# Nanobody substitutions against a Morchella GATA-type protein

The target is a GATA-type domain-containing protein from Morchella.

Target sequence: MASADSSRVNDHVSSGSSSGQGAAPPALFEVVKVYPSRGPMTQYRLASATTFTCSRCQRQKTAKLVATRNGQWDALLCNGCYGFIISRE

Starting nanobody, numbered sequentially: QVQLQESGGGLVQAGGSLRLSCAASGNSISGKIVGWYRQAPGKEREFVASILTEGVTNYADSVKGRFTISRDNAKNTVYLQMNSLKPEDTAVYYCAVAGVDRSRGNTLKIYWGQGTQVTVSS

Predicted complex (target, then binder):
């Protein structure tokens, strides 16, 4: 994980990286654990709490446990909705 | 900001093979989740494959055993090797990487490529 925090400041290449309005370069998603899939659902544990809108309950969540349906990271599920979905099959 | 460019699409006969590339710039994708999605006309975009590490990959059931996702960290590039292609594999294929928009806190942001067309003729 050595480069993760240098990637937060790879924008720190300070003078050379002032490209456009990208004031803070994006940090890419960091996963510390992938749980076995249950059907189309895969749960992940993230290195740091990440804010997203749950694709099922539509509430904004900030969490380290997240899930995808069919590998779709653009439609992330919170842990509560993940639990609800897998309990119903 | 990270930018993704797919290439390697084209027209191929059923049973044939293609290798798609997703070249990333503006950020390293080493150790990050990169995925391939596809969208056929009139259909929703669907998951194809994802990679976190060589030992942590996921595939849609419809492509398991035929497609292989891999990464070359030195080239900052992810590949999708597609074998035994079928007409139903015809679609625009997109590369995607999950990231965080730190200018808005640690908010999830998905970075999508432009897409590359794969057409499998019978």
């Amino acid at each position: 994980m050595a480069s993760a925090d240098s990637s937060r400041v790879n924008d720190h290449v300070s003078s050379g990286s002032s490209s456009g309005q990208g004031a803070a370069p994006p940090a890419l998603f960091e996963v510390v654990k992938v749980y076995p899939s249950r059907g189309p659902m895969t749960q992940y544990r993230l290195a740091s709490a990440t804010t997203f809108t749950c694709s099922r309950c539509q509430r904004q969540k900030t969490a380290k446990l997240v899930a995808t349906r069919n590998g779709q990271w653009d439609a992330l599920l919170c842990n509560g909705c993940y639990g609800f979905i897998i309990s119903r099959e | 900001q990270v930018q993704l460019q797919e290439s390697g699409g084209g027209l191929v006969q059923a049973g044939g093979s293609l290798r798609l590339s997703c070249a990333a710039s503006g950020n390293s994708i080493s150790g990050k989740i990169v995925g391939w999605y596809r969208q056929a006309p009139g259909k929703e975009r669907e998951f194809v494959a994802s990679i976190l590490t060589e030992g942590v990959t996921n595939y849609a059931d419809s492509v398991k055993g035929r497609f292989t996702i891999s990464r070359d960290n030195a080239k900052n590039t992810v590949y999708l090797q597609m074998n035994s292609l079928k007409p139903e594999d015809t679609a625009v294929y997109y590369c995607a990487v999950a990231g965080v928009d730190r200018s808005r806190g640690n908010t999830l942001k998905i970075y999508w490529g432009q897409g590359t067309q794969v057409t499998v003729s019978s």

All structures and binding effects here are computed estimates, untested by experiment.

## I29V, L52R and V100A

What do these substitutions do to affinity?

Prediction: They reduce it sharply.

In the starting design, CDR2's L52 packs against target V31 and CDR3's V100 against target F29, while CDR1's I29 only grazes target L28. The variant has no reliable pose. Adding charge and removing bulk at greasy contacts may both hurt.

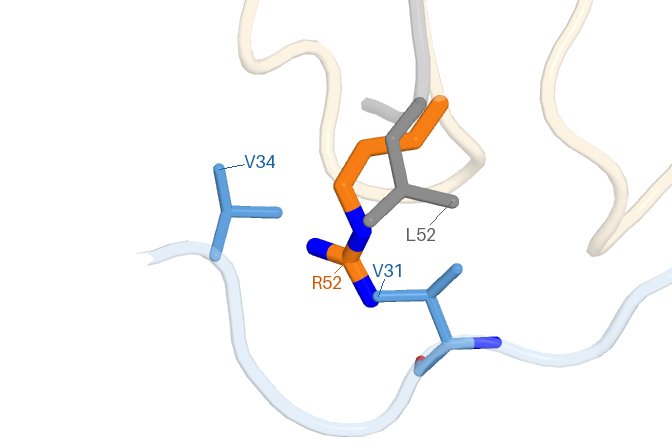
L52R overlaid on the parent's pose near target V31 and V34, with the old side chain gray, the new orange and the target blue. In every panel, a dashed line is a polar contact in that particular model; the text goes by what most predictions agree on, which may be fewer bonds.

## V56I and N106G

Is this pair favorable for binding?

Prediction: No, it is unfavorable.

The parent's V56 touches target V34, and N106 pairs backbones with target T51. Glycine could keep that hydrogen bond but might loosen CDR3. The new pose is too uncertain to tell.

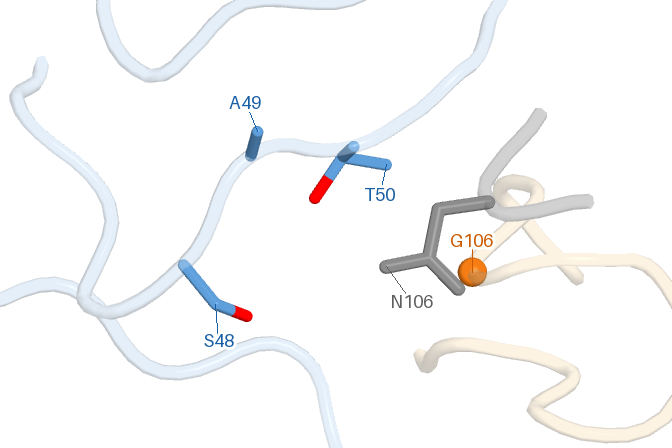
N106G near target S48, A49 and T50.

## G99A and L108I

This variant binds better than the parent: agree or disagree?

Prediction: Disagree; it binds worse.

In CDR3, G99 skims target A27 to F29, while L108 rests against target F29, F52 and L76. Added bulk or altered branching may fit poorly, though no dependable pose emerges.

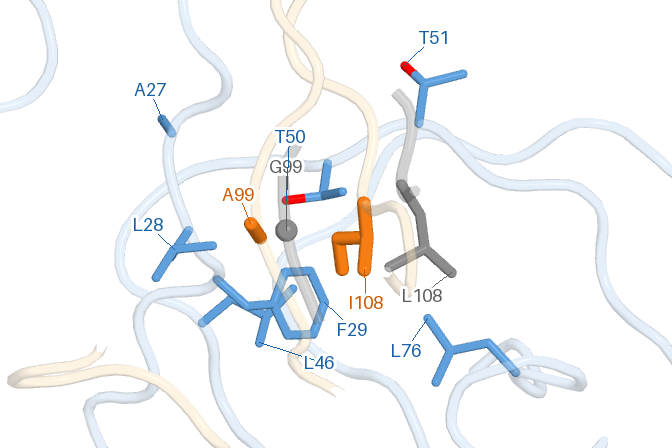
L108I and G99A overlaid on the parent's pose near target F29 and L76.

## N106S, T107I and Y111G

How does affinity respond to these CDR3 substitutions?

Prediction: It falls steeply.

N106 and, lightly, T107 meet target T51, while Y111 packs against target P26. The variant cannot be placed confidently, but losing the tyrosine ring is a plausible cost.

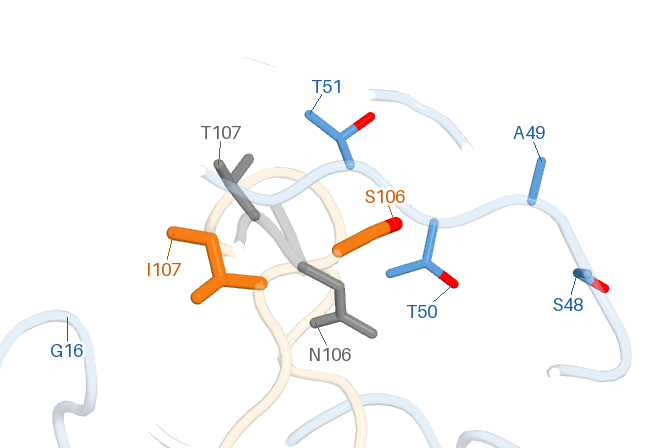
N106S and T107I near target T50 and T51.

## V97L, G99E and N106S

Does this trio help binding?

Prediction: No, it hurts badly.

V97 contacts target L28, with G99 nearby and N106 at target T51. The pose becomes uncertain, perhaps because larger side chains, one charged, crowd a nonpolar stretch.

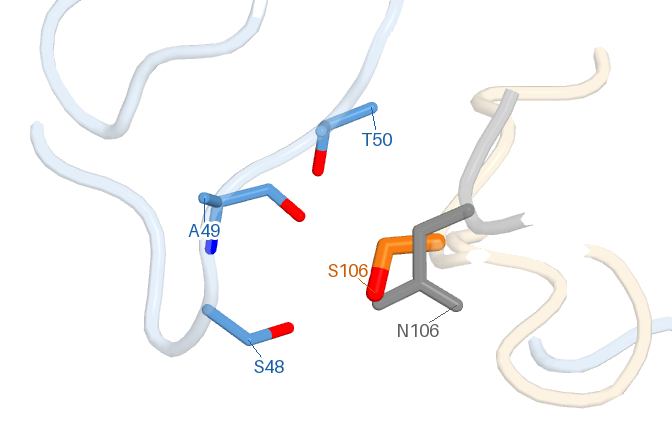
N106S overlaid on the parent's pose near target S48 to T50.

## K32Y, V100I and I110T

Would you agree that this variant outbinds the parent?

Prediction: Agreed, it binds better and becomes the parent.

In CDR1, K32's salt bridge to target E30 gives way to a tyrosine that just brushes target P26. I100 packs against target A27 and F29, losing valine's backbone bond, and T110 still meets target D74, where a polar group may suit better. The pose shifts, and binder G31 and T53 gain hydrogen bonds to target F29's backbone. No single substitution can claim the credit.

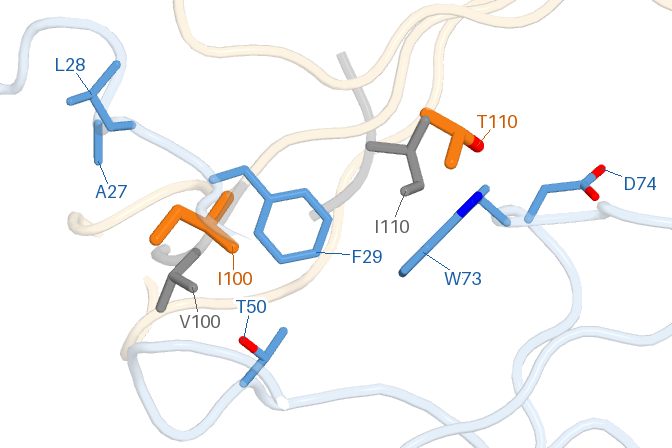
V100I and I110T near target A27, F29 and D74.

## I33L and A98P

What happens to affinity with this pair?

Prediction: It rises greatly, making this the new parent.

Binder I33 touched target F29 and W73; L33 reaches V31, Y44 and W73. Where A98 made only glancing contact, P98 packs against target F29 and W73 and hydrogen-bonds to F29's backbone.

The shifted pose sacrifices the G31 and T53 bonds but settles binder Y32 onto target L28, F29 and E30. Leucine's reach and proline's rigidity may together suit this hydrophobic patch.

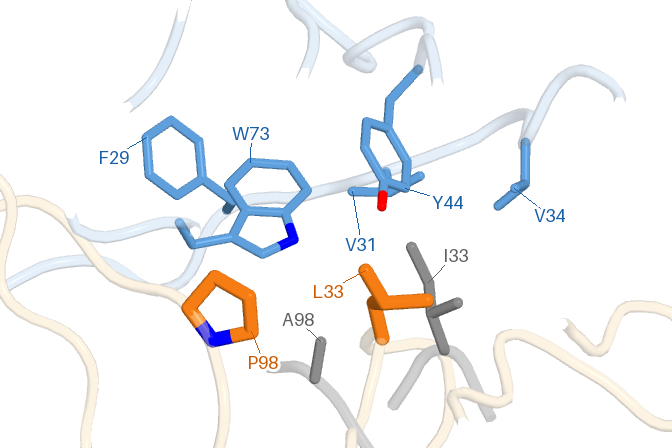
I33L and A98P near target F29, V31, Y44 and W73.

## Y32H, L52I and Y111F

Are these conservative substitutions favorable?

Prediction: No, they are strongly unfavorable.

H32 keeps target L28 but loses F29 and E30, and F111 lets go of target P26 and L28. I52 adds target K33 to leucine's contacts, apparently too little compensation as the pose shifts.

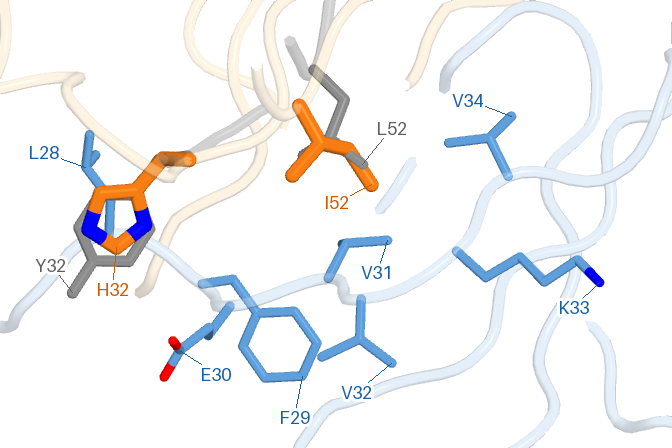
L52I and Y32H near target L28 through V34.

## V56G and G99Q

Agree or disagree: this pair improves on the parent?

Prediction: Disagree; binding is far worse.

The nanobody adopts a different pose, with neither new residue in steady contact. Glycine removes the packing against target V34, and glutamine may not fit where G99 skimmed target A27 to F29.

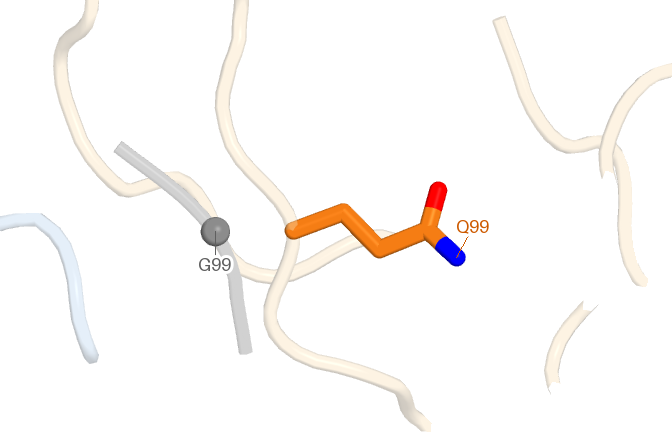
G99Q, with the parent overlaid on the new pose and no target residue close enough to draw.

## I100M and Y111W

What do these larger side chains do to affinity?

Prediction: They lower it sharply.

M100 keeps the backbone bond that I100 makes to target A27 in this parent, but loses packing against A27 and F52. W111 retains target P26 and L28. Flexible methionine may fill the site less snugly.

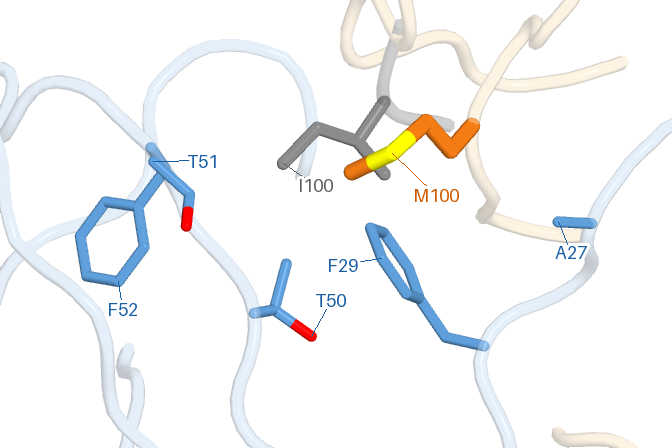
I100M near target A27, F29 and F52.

## Y32R, P98T and R102K

Is this combination good for binding?

Prediction: No, it is very harmful.

The Y32 and P98 rings both leave their places against target F29, and lysine replaces the arginine touching target A27. Lost ring packing is a reasonable suspect, but the pose is unreliable.

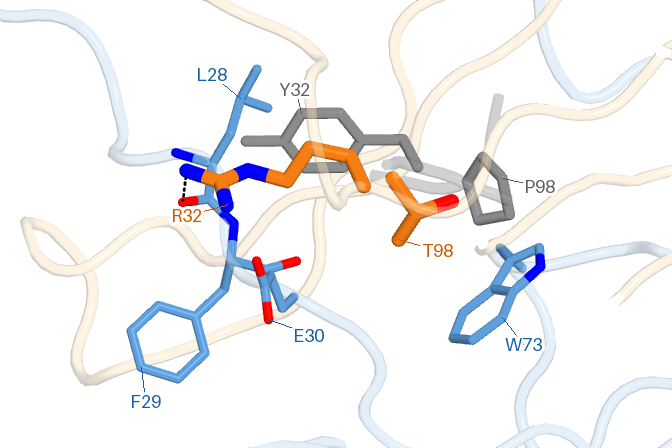
P98T and Y32R near target F29, E30 and W73.

## L52R, S103K and L108F

This variant beats the parent: true or false?

Prediction: False; it binds far worse.

R52 hydrogen-bonds to target Y44 but abandons target V31 and V32. F108 trades target D74 for F52 and a T51 backbone bond, while position 103 still makes no lasting contact. Binder V56 and V97 lose their packing, possibly outweighing the new bonds.

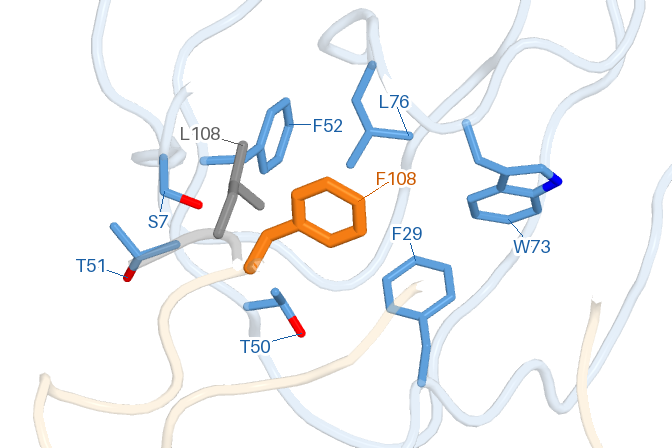
L108F near target F29, F52 and L76, with the parent overlaid on the new pose.

## Y32K and P98A

How do these reversions affect affinity?

Prediction: They reduce it greatly.

K32 restores the salt bridge to target E30 but loses packing against F29 and E30, while A98 keeps proline's contacts. The pose shifts, suggesting that ring packing or loop stiffness matters more than the charge pair.

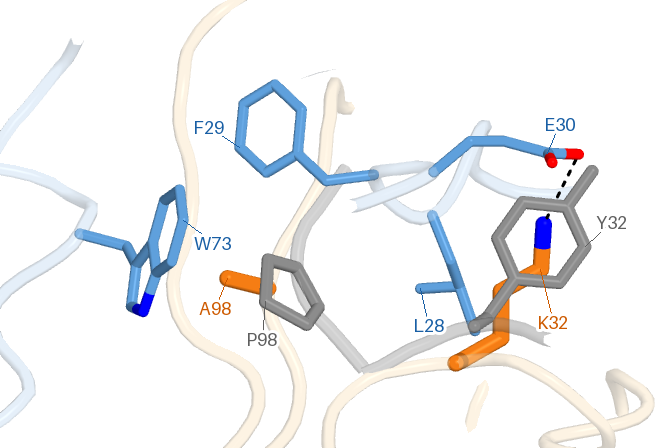
P98A and Y32K near target F29, E30 and W73.

## I100V and T110I

Is restoring these starting residues favorable?

Prediction: No, it is markedly unfavorable.

The shorter V100 loses target F52. I110 presses against target W73 and D74, which threonine only brushed, perhaps placing a greasy group too near the carboxylate.

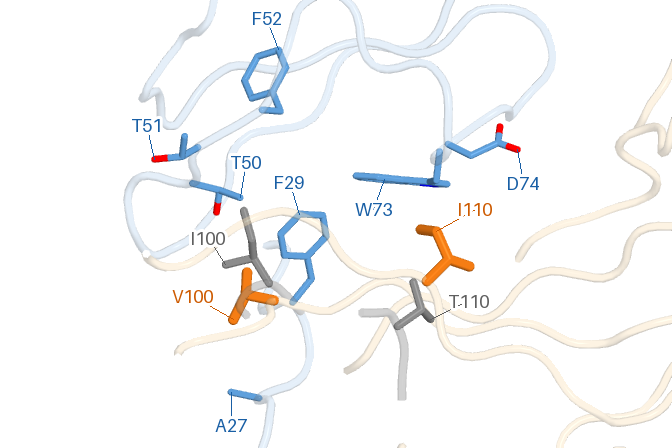
I100V and T110I near target F52, W73 and D74.

## L33I and V56T

Would you agree that these similar-sized replacements bind better?

Prediction: Disagree; they bind much worse.

Binder I33 keeps target W73 but loses V31 and Y44, and the more polar T56 slips off target V34. Shape and hydrophobicity seem to matter beyond size.

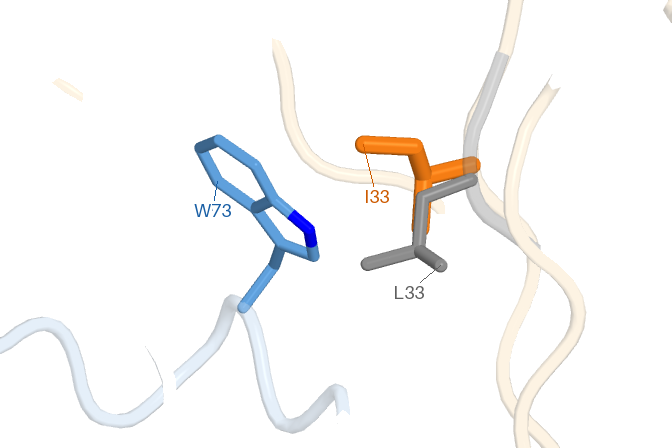
L33I near target W73, with the parent overlaid on the new pose.

## Y32K and T110I

Where does this pair take affinity?

Prediction: Steeply down.

K32 again trades ring packing for the salt bridge to target E30, and I110 leans onto target W73 and D74. Binder I100 loses target F52, hinting that the shift disturbs packing elsewhere.

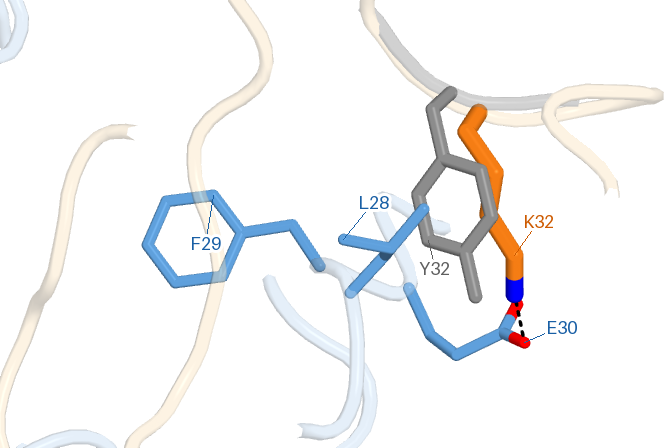
Y32K near target L28, F29 and E30.

## N106D and T110V

Do these small changes favor binding?

Prediction: No, they weaken it greatly.

D106 loosens asparagine's contact with target T51, and V110 moves against target W73 and D74. The added charge or the missing threonine hydroxyl could be responsible.

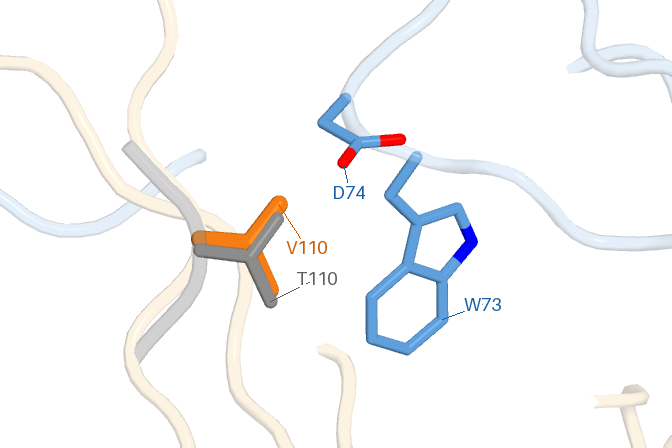
T110V near target W73 and D74.

## N27D, L33R and Y111D

This more highly charged variant binds better: agree or disagree?

Prediction: Disagree; it binds far worse.

N27 only grazed target L28, but L33 packed against target V31, Y44 and W73, and Y111 against P26 and L28. Charges probably suit these nonpolar sites poorly, and no convincing pose remains.

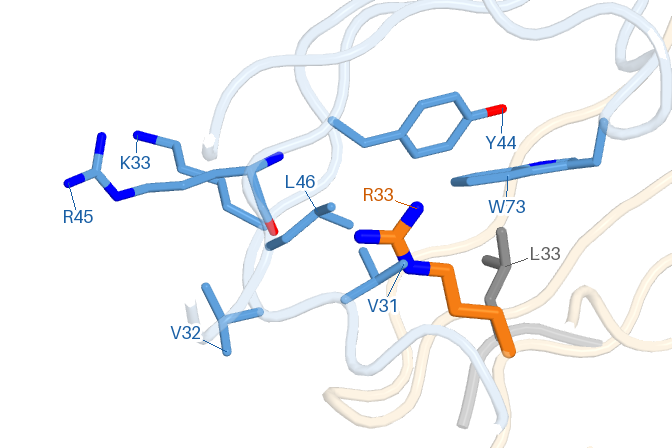
L33R overlaid on the parent's pose near target V31, Y44 and W73.

## N58I, I100Q and N106L

What does this trio do to affinity?

Prediction: It leaves it about the same, so the parent stays.

In CDR2, I58 turns asparagine's light touch into packing against target V34 and Y44. Q100 loses packing against target A27 and F52 but hydrogen-bonds to T51's backbone, and L106 keeps target T51. Gains and losses may cancel.

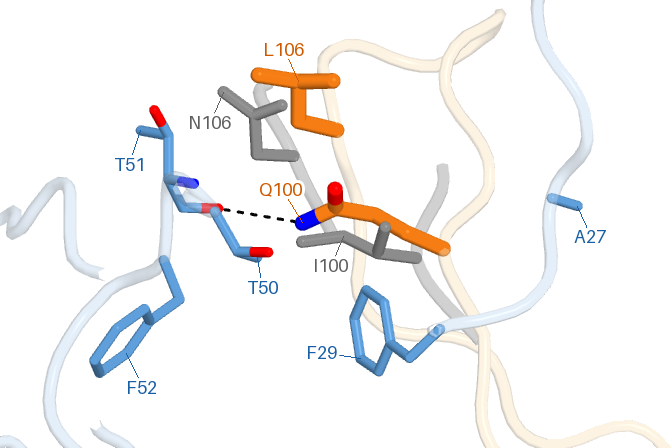
I100Q and N106L near target F29, T51 and F52.

## The final design

The best design carries K32Y, I33L, A98P, V100I and I110T. It has a confidently modeled interface and is predicted to bind far better than the start.

Final sequence: QVQLQESGGGLVQAGGSLRLSCAASGNSISGYLVGWYRQAPGKEREFVASILTEGVTNYADSVKGRFTISRDNAKNTVYLQMNSLKPEDTAVYYCAVPGIDRSRGNTLKTYWGQGTQVTVSS

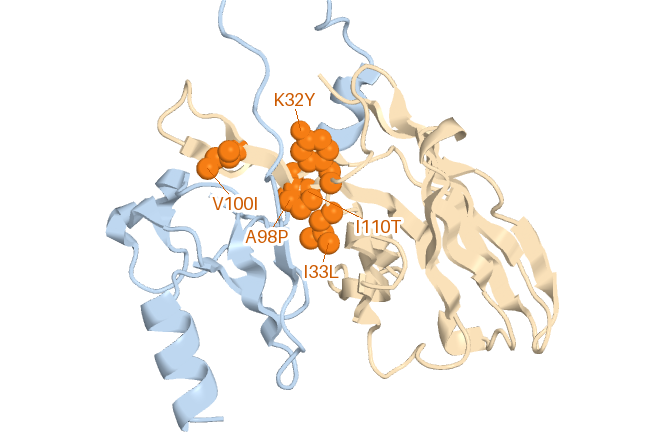
The final complex, with the target pale blue, the binder pale orange and substituted side chains as orange spheres.

## What this target wants

The predictions favor hydrophobic packing around target F29, supported by backbone hydrogen bonds from binder P98 to F29 and from I100 to A27. They prefer tyrosine at binder position 32, along target L28 to E30, and leucine at 33, against target V31, Y44 and W73. Proline suits 98, and isoleucine suits 100, although glutamine is tolerated there alongside N58I and N106L.

Around this core, the favored design keeps nonpolar L52 and V56 on the target's V31 to V34 stretch, L108 against target F29 and L76, and Y111 against P26 and L28. Framework Y37 and F47 hold target G71, and small, polar T110 sits near target D74.

The models argue against charges at binder 32, 33, 52 and 111, side chains in place of G99, and greasy replacements for T110. Because substitutions always came in groups, each of these preferences is an inference.